Binder substitutions against a Knr4/Smi1-like domain-containing protein

The target is a Knr4/Smi1-like domain-containing protein: MWTEAVTALPGTTLFQPPASEQSLVHCATVLGHPLPADLAALLRESNGIEGEYGDGLIWSAERIASENQSLRADAELATLYMPFDPLLFFADAGNGDLFALLARIDRPDVLVWNHEDDSRTWVAPSLAKYLEWWLTGRIEL

The starting minibinder is: HKTAEELRIELAESISDKVIEKVREAFERHGIVGEGFTRDQLLRNGNFIENPETKTYYVIIDGKLEEIYNELDQ

Every structure here is computed, and every binding outcome is a prediction drawn from those structures, not a measurement.

1. The first round applies I60M and L65D to the starting design, our current lead. Binder Ile60 and Leu65, on strands 2 and 3, both rest against target Ile105, and Leu65 also meets target Arg107. Set against the lead, the variant is far inferior in predicted binding. No reliable bound arrangement emerges. Aspartate probably suits the nonpolar Ile105 poorly, although the methionine may share the blame.

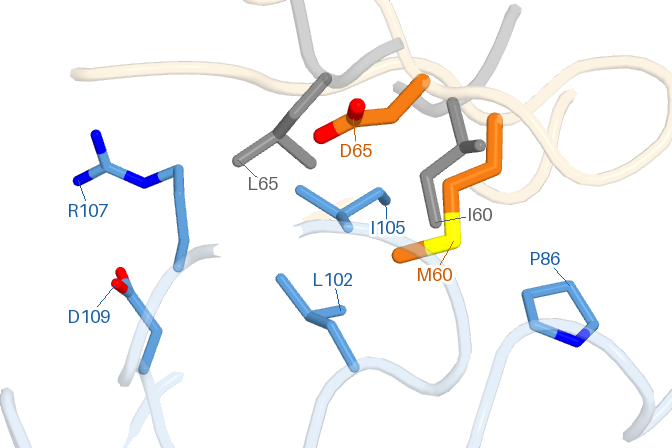
Binder substitutions I60M and L65D near target Leu102, Ile105 and Arg107, with old side chains gray, new ones orange and target residues blue. Throughout, dashed lines are the polar contacts of just the one model drawn; the text follows the consensus of the predictions, so the two can differ.

2. E50W and N51M alter binder strand 1, where Glu50 pairs its backbone with those of target Arg120 and Trp122, and Asn51 lies against that tryptophan. The prediction comes out far worse than for the current lead. The binder cannot be placed with confidence. A bulky ring at position 50, the loss of Asn51, or both may upset the strand pairing.

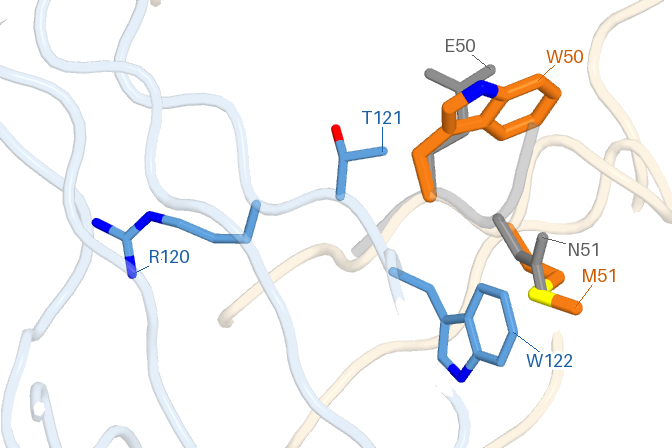
E50W and N51M beside target Arg120, Thr121 and Trp122.

3. This round combines E5K and R44Q. Binder Glu5 has no lasting target contact, while Arg44, on helix 3, touches target Met82 and hydrogen-bonds to the backbone of target Ala78, Thr79 and Tyr81. Predicted binding falls steeply from the current lead. The complex is too uncertain to inspect. Backbone carbonyls at the end of a helix generally welcome positive charge, so losing it at position 44 is a plausible, though not isolated, cause.

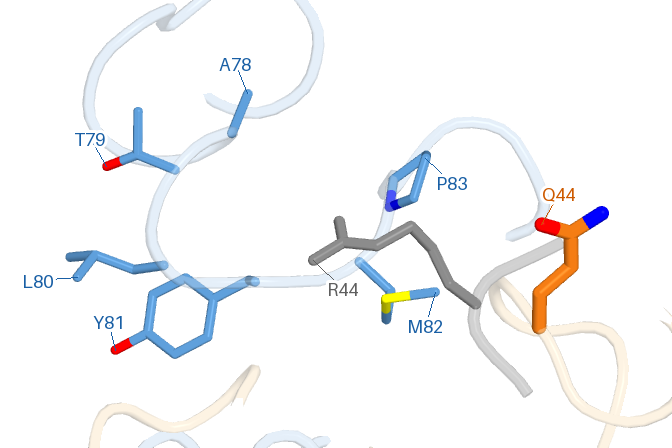
R44Q with the target stretch from Ala78 to Pro83.

4. Next come A4V and V33D. Binder Ala4, on helix 1, only grazes target Leu80 and Tyr81, and the binder's loop residue Val33 makes no persistent contact. The variant proves superior in predicted binding and becomes the current lead. Val4 now sits against target Tyr81, Asp33 remains unengaged, and binder Asn47 loses its hydrogen bonds to target Pro83 and Arg120. Better nonpolar packing is a likely reason, but Asp33 may contribute.

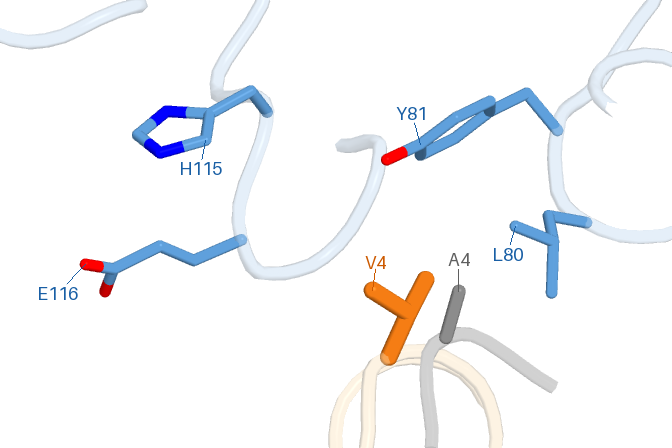
A4V near target Leu80, Tyr81, His115 and Glu116.

5. E67H replaces a glutamate on binder strand 3 that has no regular partner on the target. Relative to the current lead, the computed result is worse. His67 finds no partner either, and binder Asn47 regains its hydrogen bonds. The contacts do not explain the decline.

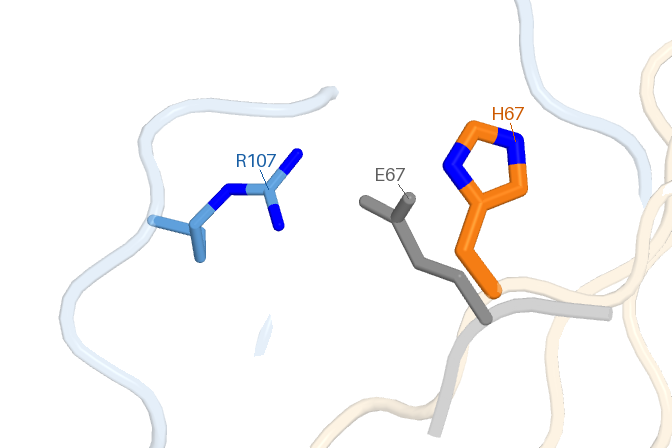
E67H shown with target Arg107.

6. R8D and I49E introduce two acids. Binder Arg8 hydrogen-bonds to the backbone of target Leu80 and touches target Asp118, while binder Ile49, on strand 1, nestles against target Leu111 and Arg120. Expected binding drops far below the current lead. No dependable complex is obtained. Burying a charge beside Leu111 is probably costly, and Asp8 may also be repelled by the target's acidic residues.

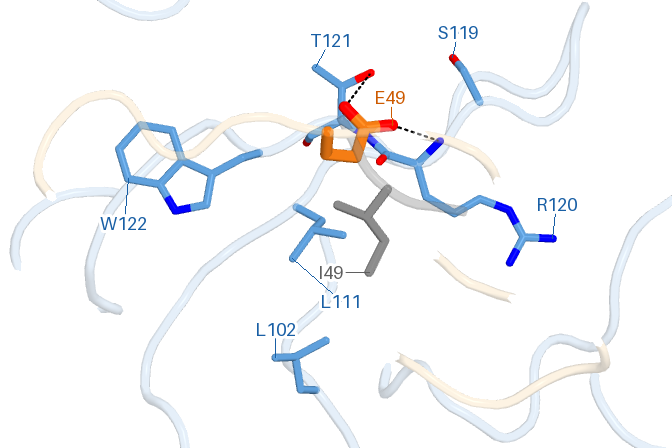
I49E among target Leu102, Leu111, Arg120 and Trp122.

7. L11Y changes a leucine on binder helix 1 that contacts target Ser119. Compared with the current lead, its modelled binding is superior, and the substitution is carried forward. Tyr11 meets the same serine. Its broad ring and hydroxyl may suit this polar surface better, though no new hydrogen bond appears.

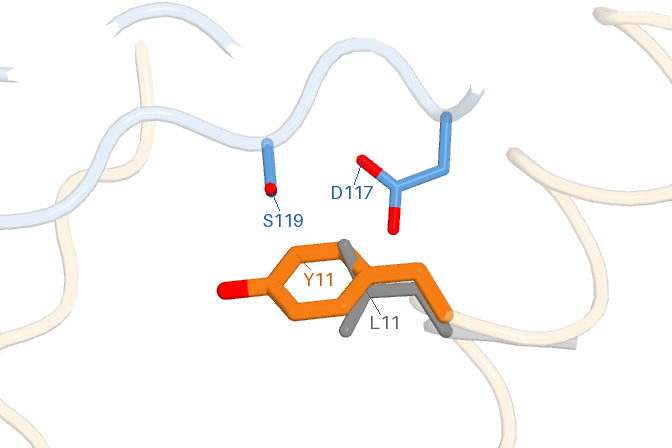
L11Y beside target Asp117 and Ser119.

8. V4I adds a carbon to binder Val4, which leans on target Tyr81. The prediction is about equivalent to the current lead, so valine stays. Ile4 reaches target Leu80 as well as Tyr81, but valine apparently supplies most of the useful packing already.

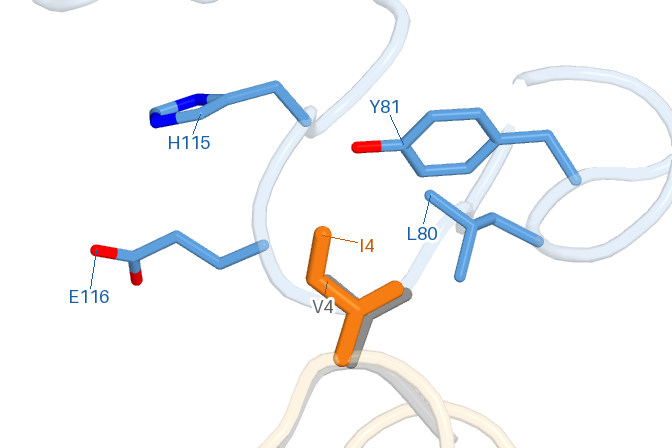
V4I near target Leu80 and Tyr81.

9. L65E puts an acid where binder Leu65 lies against target Ile105 and Arg107. Predicted binding is down from the current lead. Glu65 keeps both neighbours and even forms a salt bridge with Arg107. The bridge probably fails to repay the cost of stripping water from a carboxylate beside Ile105, a reading that also fits the aspartate in round 1.

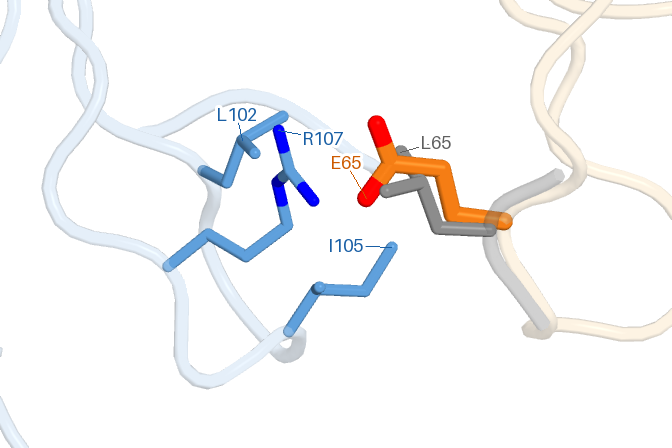
L65E with target Leu102, Ile105 and Arg107.

10. L7R is paired with F27L. Binder Leu7, on helix 1, touches target Glu116 and Asp117, whereas Phe27, on helix 2, has no sustained contact. The variant is predicted to bind better than the current lead and replaces it. Arg7 keeps those contacts and adds a salt bridge to Glu116. Leu27 stays out of the interface, and binder Asn47 leaves target Pro86. Matching an acidic loop with a positive charge is the likely benefit, although F27L is not tested separately.

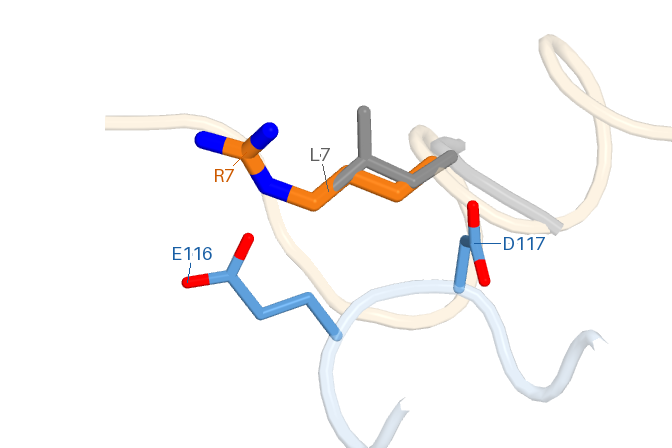
L7R beside target Glu116 and Asp117.

11. G34T and L43V alter a binder loop glycine with no stable target contact and a helix 3 leucine that just brushes target Met82. The computed outcome is about the same, and the current lead stands. Thr34 engages nothing on the target and Val43 still only brushes Met82, which suggests that both positions are peripheral.

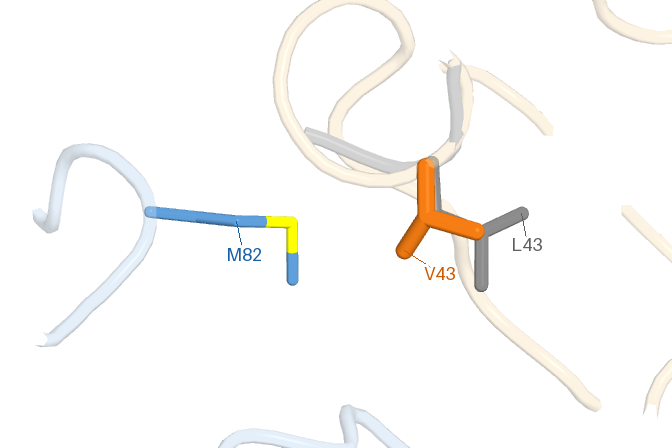
L43V near target Met82.

12. R7F and R8N replace adjacent binder arginines. Arg7 forms the salt bridge to target Glu116, and Arg8 contacts target Asp118 and the Leu80 backbone. Modelled binding falls below the current lead. Phe7 still touches target Glu116 and Asp117 but cannot pair charges, while Asn8 keeps the backbone hydrogen bond and loses Asp118. Binder Asn47 returns to target Pro86. Removing positive charge beside this acidic stretch probably accounts for the loss.

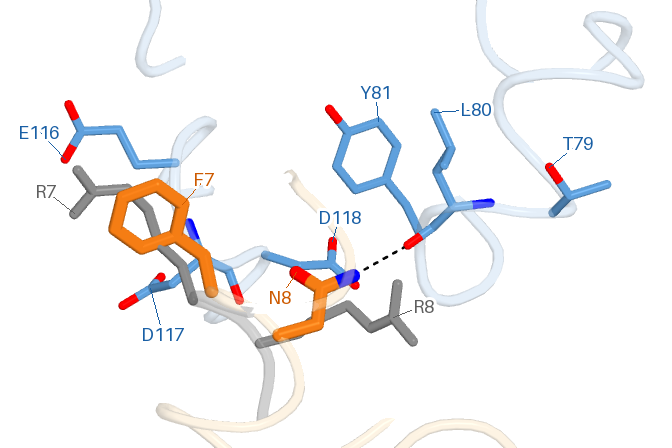
R7F and R8N with target Leu80, Glu116, Asp117 and Asp118.

13. R8V and E50D change binder Arg8, which reaches target Leu80 and Asp118, and binder Glu50, whose backbone pairs with target Arg120 and Trp122. Predicted binding is essentially indistinguishable from that of the current lead, which is retained. Val8 instead touches target Asp117, and binder Glu5 now meets Leu80. Asp50 preserves the pairing and adds a hydrogen bond to target Thr121. Either Arg8 is dispensable or the new contacts offset its loss.

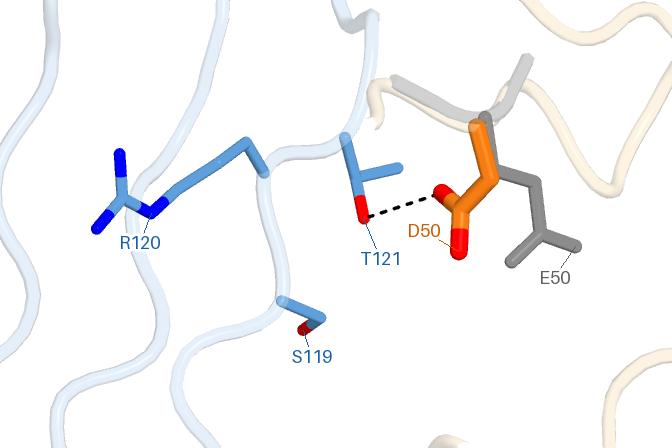
E50D beside target Ser119, Arg120 and Thr121.

14. R44K exchanges binder Arg44, which in the current lead contacts target Met82 and hydrogen-bonds to the Tyr81 backbone. The prediction is roughly equivalent, and arginine stays. Lys44 keeps Met82 and bonds to the backbone of target Ala78 instead. Together with round 3, this suggests that a long, positive side chain matters more than the particular carbonyl it reaches.

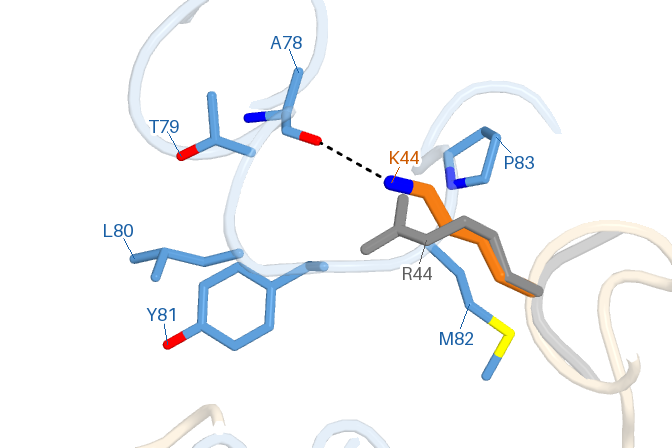
R44K near target Ala78, Tyr81 and Met82.

15. I9K and E50K place lysines at binder Ile9, which has no consistent target contact, and at the strand-pairing binder Glu50. Expected binding is about level with the current lead, so neither is kept. Lys9 finds no partner, Lys50 maintains the backbone bonds to target Arg120 and Trp122, and binder Arg44 gains a hydrogen bond to the target Leu80 backbone. Charge reversal is probably tolerated because position 50 works through its main chain.

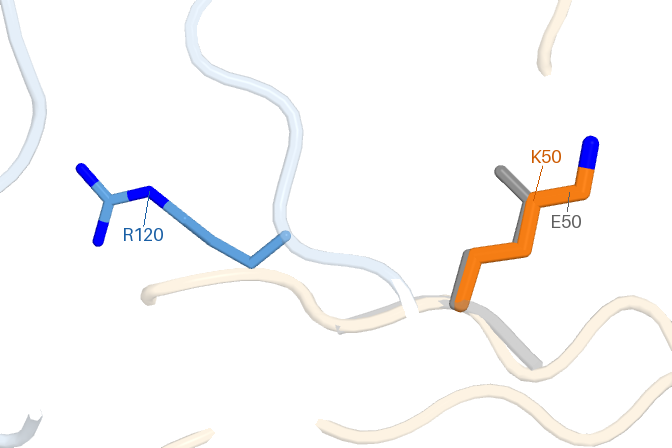
E50K next to target Arg120.

16. V4R and G63V change binder Val4, seated against target Tyr81, and binder Gly63, a loop residue that skims target Ile105. Against the current lead, predicted binding is far inferior. Arg4 hydrogen-bonds to Tyr81 and touches target Glu116, while Val63 holds no contact. Elsewhere in the binder, Asn47 recovers its hydrogen bonds, Ile49 reaches target Thr121, and Arg44 loses target Met82. Arginine may fit poorly at position 4, or the loop may need the backbone angles that glycine allows.

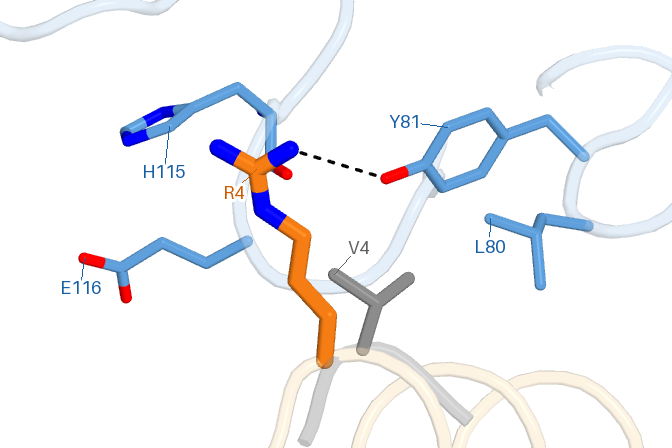
V4R among target Leu80, Tyr81, His115 and Glu116.

17. F48W and G63M enlarge binder Phe48, which lightly touches target Met82 and Arg120 from strand 1, and binder Gly63, at the fringe of target Ile105. The computed result is far worse than the current lead. Trp48 presses on Met82, and Met63 reaches target Asp85, Pro86 and Arg104. Binder Asn47 regains its starting contacts, but Arg44 loses target Met82 and Tyr11 loses target Asp117 and Ser119. The added bulk may shift the binder, and replacing Gly63 is again a suspect.

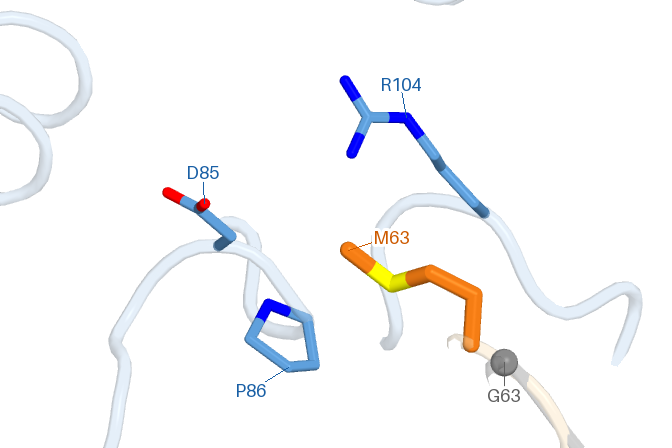
G63M with target Asp85, Pro86 and Arg104.

The best design overall is the lead from round 10. It carries A4V, L7R, L11Y, F27L and V33D, and is predicted to bind far better than the start.

Its sequence is: HKTVEERRIEYAESISDKVIEKVREALERHGIDGEGFTRDQLLRNGNFIENPETKTYYVIIDGKLEEIYNELDQ

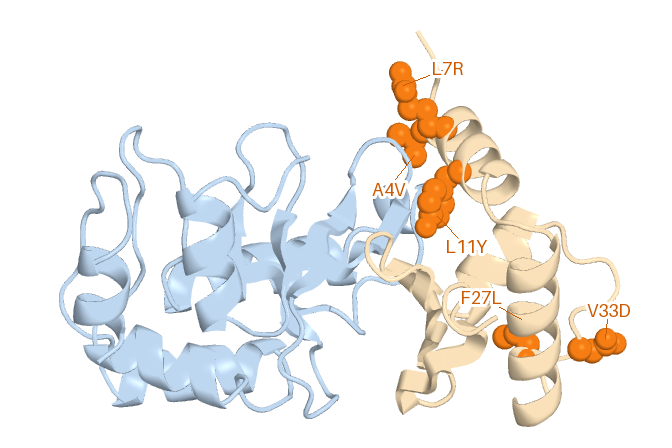
The whole final complex, with the target pale blue, the binder pale orange and the side chains that differ from the start as orange spheres.

On binder helix 1, the predictions favor valine or isoleucine at position 4 against target Tyr81, arginine at 7 beside target Glu116 and Asp117, and tyrosine at 11 over target Ser119. Of these gains, only the tyrosine's is shown by a single substitution. Binder Arg8 contacts the target but appears replaceable in some settings. At binder position 44, either arginine or lysine suits the target backbone from Ala78 to Tyr81.

In the binder's sheet, the predictions favor nonpolar side chains at 49, against target Leu111, and at 60 and 65, against target Ile105. Binder position 50 pairs through its backbone and accepts glutamate, aspartate or lysine. The best design also keeps Asn51 against target Trp122, and Glu53, which is never varied, in a salt bridge with target Arg138.

The predictions argue against an acid at binder position 65 and histidine at 67. Paired substitutions also warn, less specifically, against acids at 8 and 49, losing the positive charge at 7 or 44, arginine at 4, tryptophan at 48 or 50, and replacing Gly63. An added contact does not by itself improve predicted binding, especially when it brings charge into a nonpolar patch or displaces existing packing.